Target, a histidine phosphatase family protein from Vibrio: MSRRIFILRHGETLFNSQRKLQGHCDSPLTELGVSQARSVGATLKSFLTPGKFDIYVSPLGRAIQTAQLICDEINVSYDALISEPRIKEYSLGDWEEHHITDLIEQTPELFEQRDWFIHAPNGESYNDVTQRLTDWLDDLPNDECDVVVISHGLTGLTLRGMLTAQAYDDIWQQTIPQDAFFIAQDGQLERVNCVLDEVES

Starting nanobody, numbered sequentially along the chain: EVQLVESGGGLVQPGGSLRLSCAASGYTLIFDGSGWYRQAPGKGREFVAAISSRGKPSYADSVKGRFTISRDNSKNTVYLQMNSLRAEDTAVYYCAALDYGPGFTNYWGQGTQVTVSS

Computed backbone of the complex, before any changes:
Amino acid sequence: MSRRIFILRHGETLFNSQRKLQGHCDSPLTELGVSQARSVGATLKSFLTPGKFDIYVSPLGRAIQTAQLICDEINVSYDALISEPRIKEYSLGDWEEHHITDLIEQTPELFEQRDWFIHAPNGESYNDVTQRLTDWLDDLPNDECDVVVISHGLTGLTLRGMLTAQAYDDIWQQTIPQDAFFIAQDGQLERVNCVLDEVES
Amino acid sequence: EVQLVESGGGLVQPGGSLRLSCAASGYTLIFDGSGWYRQAPGKGREFVAAISSRGKPSYADSVKGRFTISRDNSKNTVYLQMNSLRAEDTAVYYCAALDYGPGFTNYWGQGTQVTVSS
């Protein structure tokens, strides 16, 4: 059996709740985002064997904040987090910080395409991101440790597509949940929904 | 779940008018925008008109001045008023709603046929 790759998105951010594009621009987690991160961590814990996994995290603040909350849930030191710039979100260039509604008004003909937002001027292309993800995957240690990836919506959906050999158009039909994670193994993908059992009413 | 149902299509003579409606149900989804697209036989789907969450309309050049998109939030419905119809407007018209949240999907109706023929 090949190693398992756990693909996680950061919790909801302020810009997510405002429907604003982020890319390399950052915003903090919302209260919901914090709850999501904790729920993901609590769910993830039962899948991991101590000493048998590595955690890679995007250096963007929202991913780091999410990773620290997950570390708290799985009882892992923050020092164990491996900062990995190659799993950052797509750069969305000139469209970063813009409200999605404004972009729809400017370029409405693009919205038949699910991938329209990676066409941002001065942003990263699909090939740019698949290249850096390939380089990262090639650099992974040759061991049996599971890999936890704390990344972003578009990068995560791209990584899922690469690891399961999805056709380009199928990649963009995937969801980007913040209350679930995915396990890629042997070219197969499993979704794990995260339960908010730790949230007291 | 969001379901989109188009109505109002049909057969009309050149120069005539039709009004398309798209009723949404399961409207717990926040729409980033909605609009109308069309697909003629043997062609790809093309943009016709969109209306933003703020109510600002946008149009393809080929329909500008002839078509009007509008939205009635109380009825959860988007409309396309089509005037001065031409043979090249013949197509299946699809309503779409856009969601770029965690569900990360577009919702499409099943389409309604518009035929402009003498």
């Amino acid at each position: 059996m090949s190693r398992r790759i756990f693909i996680l998105r950061h919790g909801e951010t302020l810009f997510n709740s405002q429907r604003k594009l982020q890319g390399h621009c950052d915003s903090p987690l919302t209260e919901l985002g914090v709850s999501q991160a904790r729920s993901v961590g609590a769910t993830l814990k039962s899948f991991l064997t101590p000493g048998k996994f590595d955690i890679y995290v995007s250096p963007l603040g929202r991913a780091i904040q999410t990773a620290q909350l997950i570390c708290d849930e799985i009882n892992v030191s923050y020092d164990a987090l491996i900062s990995e710039p190659r799993i950052k979100e797509y750069s969305l260039g000139d469209w970063e910080e813009h409200h999605i509604t404004d972009l729809i008004e400017q370029t409405p003909e693009l919205f038949e395409q699910r991938d329209w937002f990676i066409h941002a001027p001065n942003g990263e292309s699909y090939n740019d991101v698949t290249q850096r993800l390939t380089d990262w995957l090639d650099d992974l240690p040759n061991d049996e440790c599971d890999v936890v990836v704390i990344s972003h919506g578009l990068t995560g959906l791209t990584l899922r597509g690469m690891l399961t050999a999805q056709a380009y158009d199928d990649i963009w039909q995937q969801t980007i949940p913040q209350d679930a994670f995915f396990i890629a193994q042997d070219g197969q993908l499993e979704r794990v929904n995260c339960v908010l059992d730790e949230v007291e009413s | 779940e969001v379901q989109l149902v188009e109505s109002g299509g049909g057969l009309v003579q050149p120069g005539g008018s039709l009004r398309l409606s798209c009723a949404a149900s399961g409207y717990t989804l926040i729409f980033d925008g909605s609009g109308w697209y069309r697909q003629a036989p043997g062609k790809g789907r093309e943009f016709v008109a969109a209306i933003s969450s703020r109510g600002k309309p946008s149009y393809a050049d080929s329909v500008k001045g002839r078509f009007t998109i509008s939205r009635d939030n109380s009825k959860n419905t988007v409309y396309l008023q089509m005037n001065s119809l031409r043979a090249e407007d013949t197509a299946v018209y699809y309503c779409a709603a856009l969601d770029y949240g965690p569900g990360f999907t577009n919702y499409w109706g099943q389409g309604t046929q518009v035929t402009v023929s003498s």

All structures and binding outcomes described here come from prediction, and none has been measured.

## Candidate 1

Two mutations are made to the binder, S53→G in CDR2 and Y100→L in CDR3. Predicted binding is essentially unchanged, and the starting design remains the incumbent. Glycine gives up the serine's hydrogen bond to target T101. Leucine still lies against target I100 and W116, but lacks the tyrosine's hydrogen bond to W116 and its contact with target F117. The lost interactions appear dispensable in this setting.

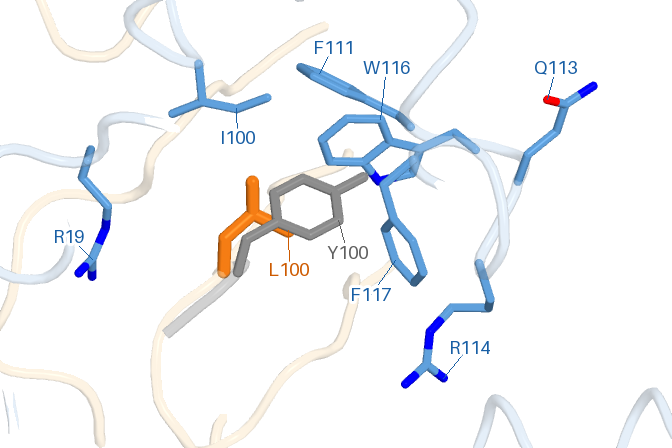
Binder Y100→L, with the old side chain in gray, the new one in orange and target residues, including I100, W116 and F117, in blue. Each close-up shows one of several predicted models, with close polar atoms joined by dashes; some don't hold up in repeat predictions, and the text doesn't count them.

## Candidate 2

Provided S58→V in CDR2 and P102→S in CDR3 are present, the binder's hold is predicted to tighten, and both are carried forward. Valine trades a hydrogen bond to the backbone of target E105 for packing against that residue as well as target P108, a patch that plausibly suits a small nonpolar group. Binder position 102 loses its backbone hydrogen bond with target I176 and finds no stable partner. The gain cannot be assigned to either mutation alone.

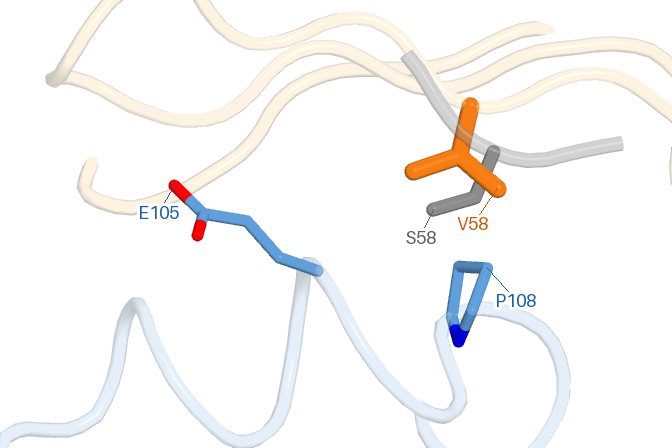
Binder S58→V beside target E105 and P108.

## Candidate 3

This variant carries D32→E in CDR1 and R54→G in CDR2. The predicted verdict is a severely impaired binder. In the incumbent, binder D32 forms a salt bridge with target R19, while binder R54 pairs with target D102 and E105. The variant cannot be placed reliably on the target, so its contacts are unknown, but disturbing both charged sites at once may be responsible.

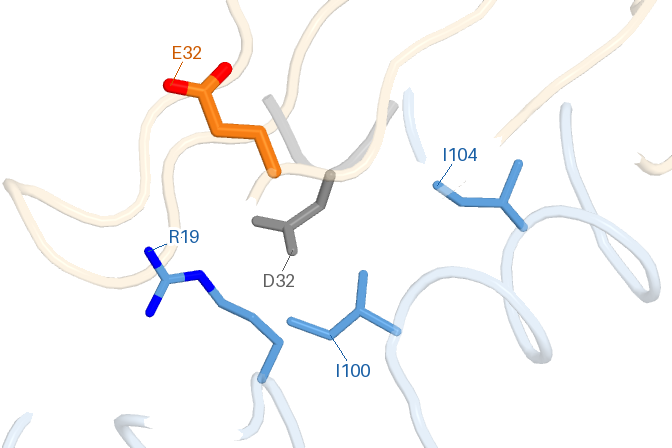
Binder D32→E with target R19, I100 and I104.

## Candidate 4

With S53→F in CDR2 and G103→A in CDR3, the binder is expected to bind much less tightly. Both positions stay peripheral, with F53 grazing target T101 and A103 grazing the target loop from Q174 to I176. Elsewhere, binder R54 loses its salt bridge to target E105, and binder Y100 exchanges target N16 and R19 for W116. Direct contacts do little to explain so large a decline, which may reflect altered loop conformations.

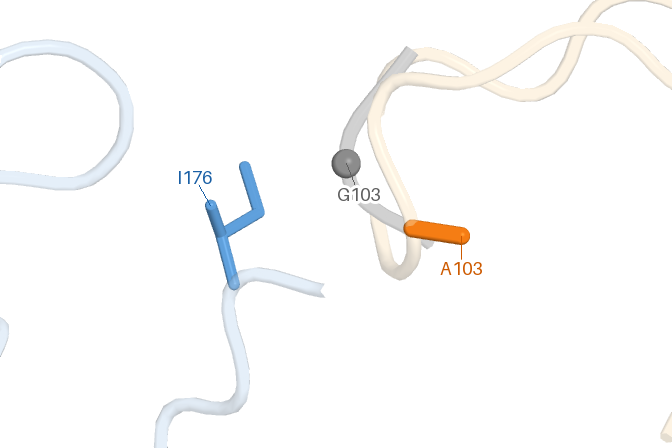
Binder G103→A near target I176.

## Candidate 5

Against the incumbent, L29→G in CDR1, K56→R in CDR2 and N106→T in CDR3 are predicted to give a better binder, and all three are retained. Glycine removes a marginal contact with target R19, and arginine rests on target E105 as lysine does. Threonine gives up hydrogen bonds to the backbone of target F111 and Q113 and only brushes the surface. These contacts do not account for the improvement.

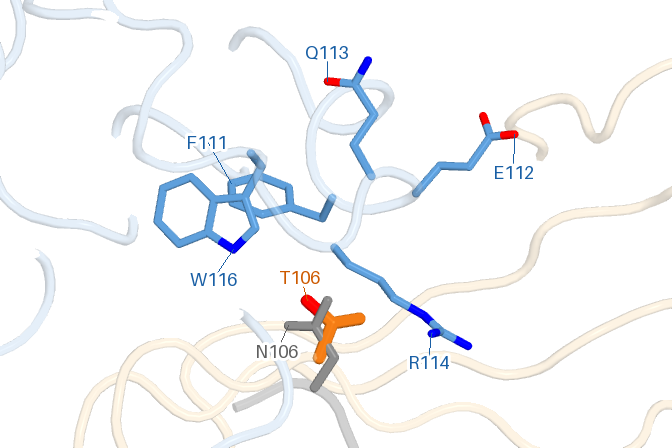
Binder N106→T with target F111, Q113 and W116.

## Candidate 6

The binder receives D32→Q in CDR1 and L98→Y in CDR3. The computed outcome is a steep decline in binding. Neutral glutamine still touches target R19 but cannot form the salt bridge. Binder L98 sits among target I100, I104, F111 and W116, whereas tyrosine keeps only F111, and the binder shifts position. Lost charge pairing and a ring too large for this hydrophobic cluster are both plausible causes.

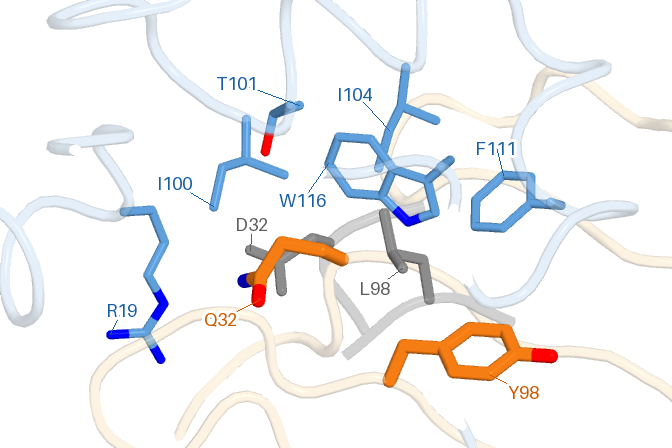
Binder D32→Q and L98→Y with target R19, I100, I104, F111 and W116.

## Candidate 7

When D32→S, R54→P and Y100→F are present, one in each CDR, the modelled hold on the target loosens greatly. Serine replaces the salt bridge to target R19 with a hydrogen bond, and proline abandons the salt bridges to target D102 and E105. Phenylalanine keeps contact with target I100 but loses the tyrosine's hydrogen bond to the backbone of target K20. The binder moves, perhaps because several polar anchors weaken together.

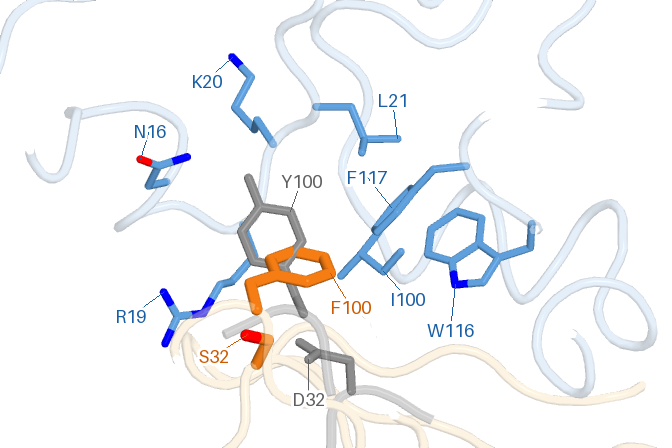
Binder Y100→F and D32→S with target R19, K20, I100 and W116.

## Candidate 8

This variant combines D32→R and G33→S in CDR1 with S52→R in CDR2. The prediction is a far weaker binder, for which no dependable bound arrangement emerges. In the incumbent, binder D32 pairs with target R19, G33 lies just within reach of target I104, and S52 hydrogen-bonds to target E105. Arginine at position 32 would face a like charge, and the other mutations add bulk, so repulsion or crowding may contribute.

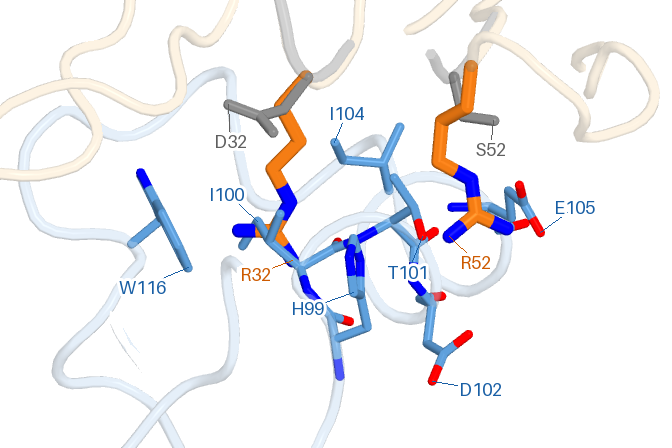
Binder D32→R and S52→R laid onto the incumbent's pose, with target I100, T101, I104 and E105.

## Candidate 9

With G33→L in CDR1 and F104→I in CDR3, the binder is expected to bind less tightly. Leucine adds packing against target I104 and F111, but binder L98 loses contact with target I100. Isoleucine keeps the phenylalanine's contacts with target F117 and I176 while dropping L21, W116 and L154. Either crowding near binder L98 or the smaller CDR3 footprint could underlie the decline.

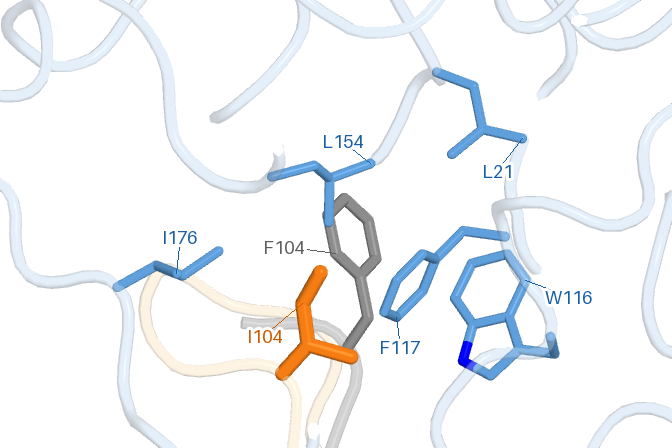
Binder F104→I among target L21, W116, F117, L154 and I176.

## Candidate 10

Relative to the incumbent, S52→Y in CDR2 with L98→I and G103→A in CDR3 is predicted to leave a poorer binder. Tyrosine reaches target I104 and F111 but loses the hydrogen bond to target E105. Of the leucine's hydrophobic partners, isoleucine retains only target F111, while alanine stays at the margin. The binder settles differently, suggesting that side-chain shape matters here as well as hydrophobicity.

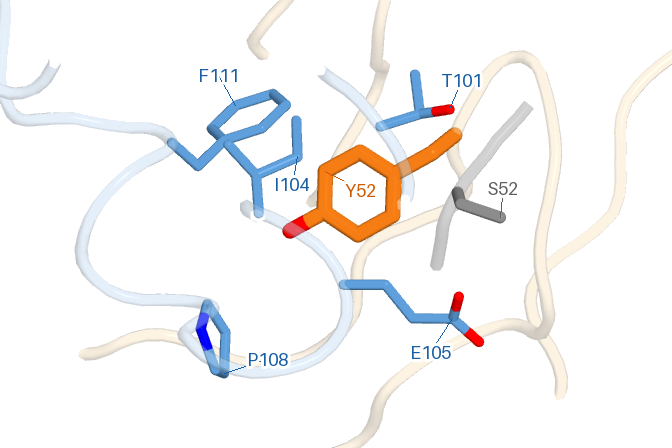
Binder S52→Y with target T101, I104, E105 and F111.

## Candidate 11

Two mutations are introduced into CDR2, S52→I and R54→D. Predicted binding shows no clear change, and the incumbent stands. Isoleucine exchanges the hydrogen bond to target E105 for contact with target I104. Aspartate loses all the arginine's interactions, but binder R56 now forms a salt bridge with target D102. This neighboring positive charge, or the added packing, may offset the charge reversal.

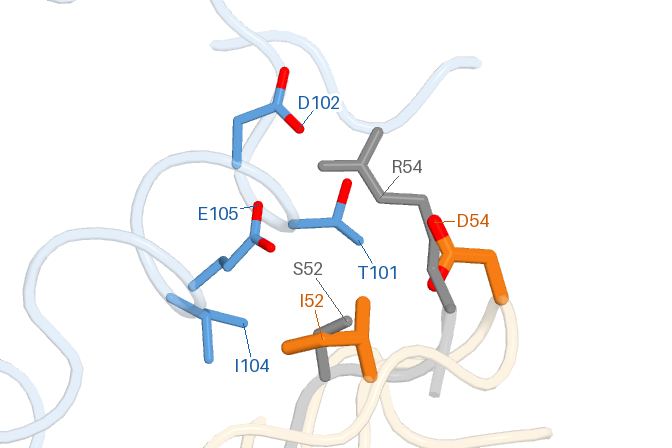
Binder S52→I and R54→D with target T101, D102, I104 and E105.

## Candidate 12

With S52→T in CDR2 and F104→L in CDR3 in place, the predicted grip holds about steady, and the pair is not adopted. Threonine preserves the hydrogen bond to target E105 and adds contact with target I104. Leucine keeps only target F117 and L154 of the ring's partners, and binder V58 loses target P108. The mutations may each be neutral, or their effects may cancel.

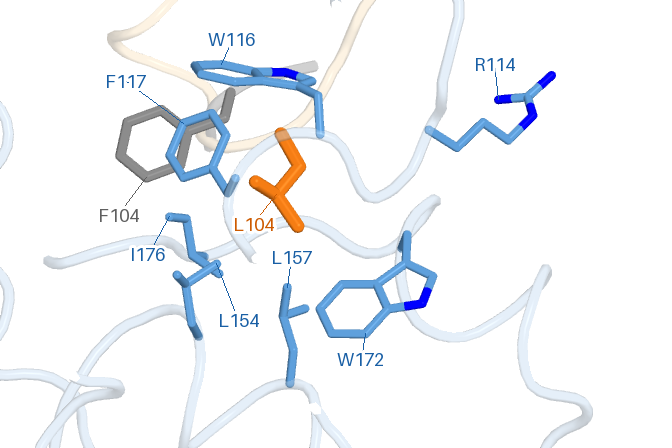
Binder F104→L with target W116, F117, L154 and I176.

## Candidate 13

This variant pairs S52→T in CDR2 with T105→R in CDR3. The computed verdict is an improved binder, which becomes the incumbent. Threonine again keeps the hydrogen bond to target E105 while reaching target I104, as befits a side chain with both a hydroxyl and a methyl group. Binder position 105, previously without a stable contact, now skims target Q173. The threonine offers the more visible explanation, but neither mutation is tested alone.

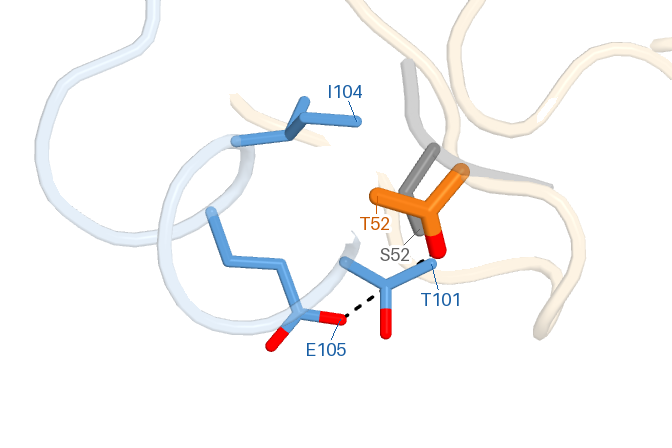
Binder S52→T beside target T101, I104 and E105.

## Candidate 14

With G33→N in CDR1 and A50→I in CDR2, weaker binding is expected. Both larger side chains now press against target I104, which the original residues scarcely reach. However, binder T52 loses that same partner, and binder D32 and L98 both lose target I100. The added bulk seems to displace existing packing, and a new hydrogen bond from binder S53 to target T101 apparently does not compensate.

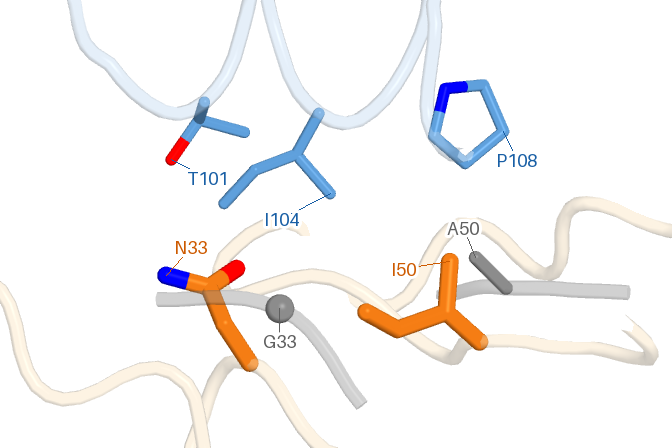
Binder G33→N and A50→I with target T101, I104 and P108.

## Candidate 15

Compared with the incumbent, D32→E in CDR1 and S53→N in CDR2 are predicted to yield a poorer binder. Glutamate maintains the salt bridge to target R19 and the contact with target I100, while asparagine, like serine, hardly meets target T101. Binder D99 loses its own salt bridge to target R19. The longer acid may fit this site less well, although the contacts do not establish the cause.

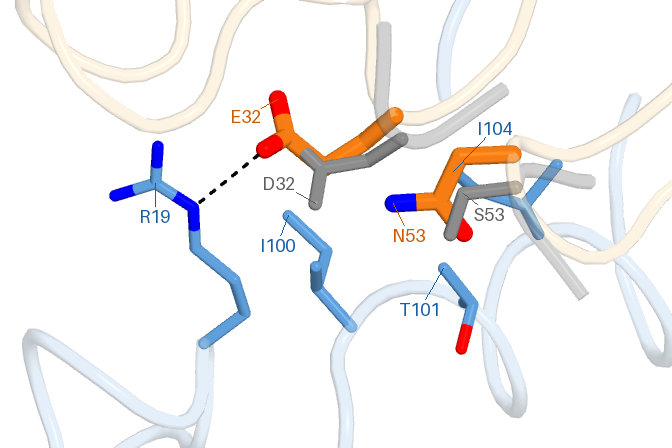
Binder D32→E and S53→N with target R19, I100 and T101.

## Candidate 16

The binder is given G33→Y in CDR1 and Y100→D in CDR3. Predicted binding falls sharply, and no reliable complex is obtained. In the incumbent, binder Y100 lies against target N16, R19, K20 and I100, a surface that a short, charged aspartate is unlikely to cover. A tyrosine replacing glycine may also crowd target I104.

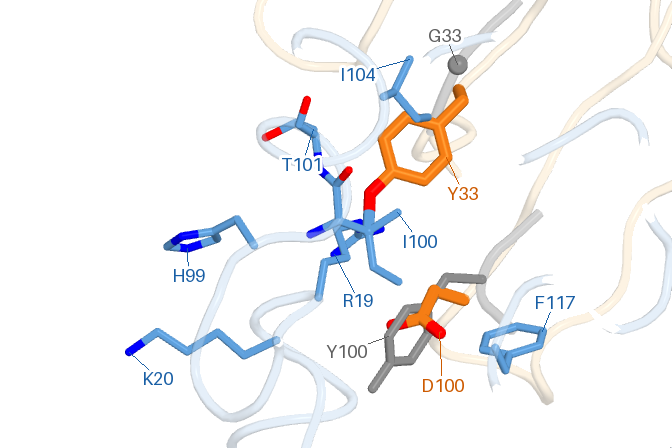
Binder Y100→D and G33→Y with target R19, K20, I100 and I104.

## Candidate 17

Provided CDR3 carries D99→E and F104→I, the binder's hold is predicted to strengthen, and both are kept. Glutamate loses the salt bridge to target R19. Isoleucine retains target W116 and F117 and gains I176, but gives up L21, L154 and a backbone hydrogen bond to W116. Meanwhile, binder Y100 trades its hydrogen bonds to target N16 and K20 for a backbone hydrogen bond to target R19 and packing against target L21 and W116. This repacking may explain the gain. Because F104→I also occurs in candidate 9, its value appears to depend on the accompanying mutations, or to be outweighed by them.

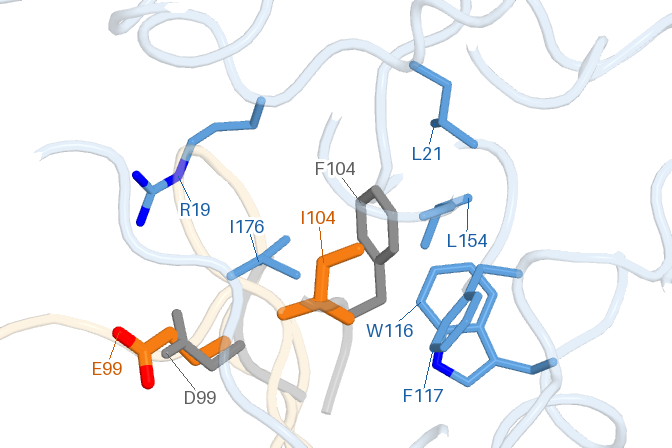
Binder F104→I and D99→E with target R19, L21, W116, F117 and I176.

## Final design and target preferences

Candidate 17 is the best design overall: EVQLVESGGGLVQPGGSLRLSCAASGYTGIFDGSGWYRQAPGKGREFVAAITSRGRPVYADSVKGRFTISRDNSKNTVYLQMNSLRAEDTAVYYCAALEYGSGIRTYWGQGTQVTVSS

It carries L29→G, S52→T, K56→R, S58→V, D99→E, P102→S, F104→I, T105→R and N106→T. It is predicted to bind far better than the starting nanobody, and its interface is modelled with confidence.

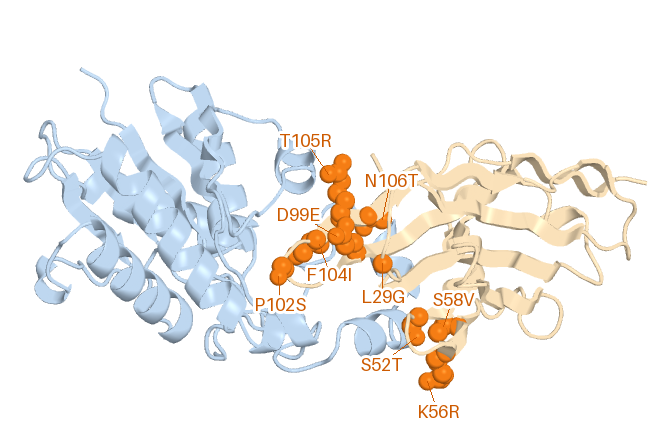
The final complex, with the target in pale blue, the binder in pale orange and side chains that differ from the start as orange spheres.

The predictions favor a hydrophobic center flanked by complementary charges. Binder L98 fits among target I100, I104, F111 and W116. Binder positions 100 and 104 suit substantial, largely nonpolar side chains, here tyrosine against target R19, L21, I100 and W116, and isoleucine against target W116, F117 and I176. Neither has to be aromatic. On one flank, binder D32 pairs with target R19. On the other, binder R54 meets target D102 and E105, a role that binder R56 may partly assume.

Along the target helix bearing T101, I104 and E105, compact binder residues such as T52 and V58 are favored. Framework residues Y37, R45, F47 and W108 cover target P108, E109 and E112. In the final model, binder S102 also hydrogen-bonds to target R9, E12 and Q178, although it lacks these contacts when first introduced.

What to avoid is less certain, since every candidate combines mutations. The predictions disfavor every candidate that replaces binder D32, even with glutamate, or replaces L98, or adds a side chain at G33 or G103. They favor keeping that short acid, that leucine and both glycines, and avoiding bulk that gains new contacts at the expense of the existing fit.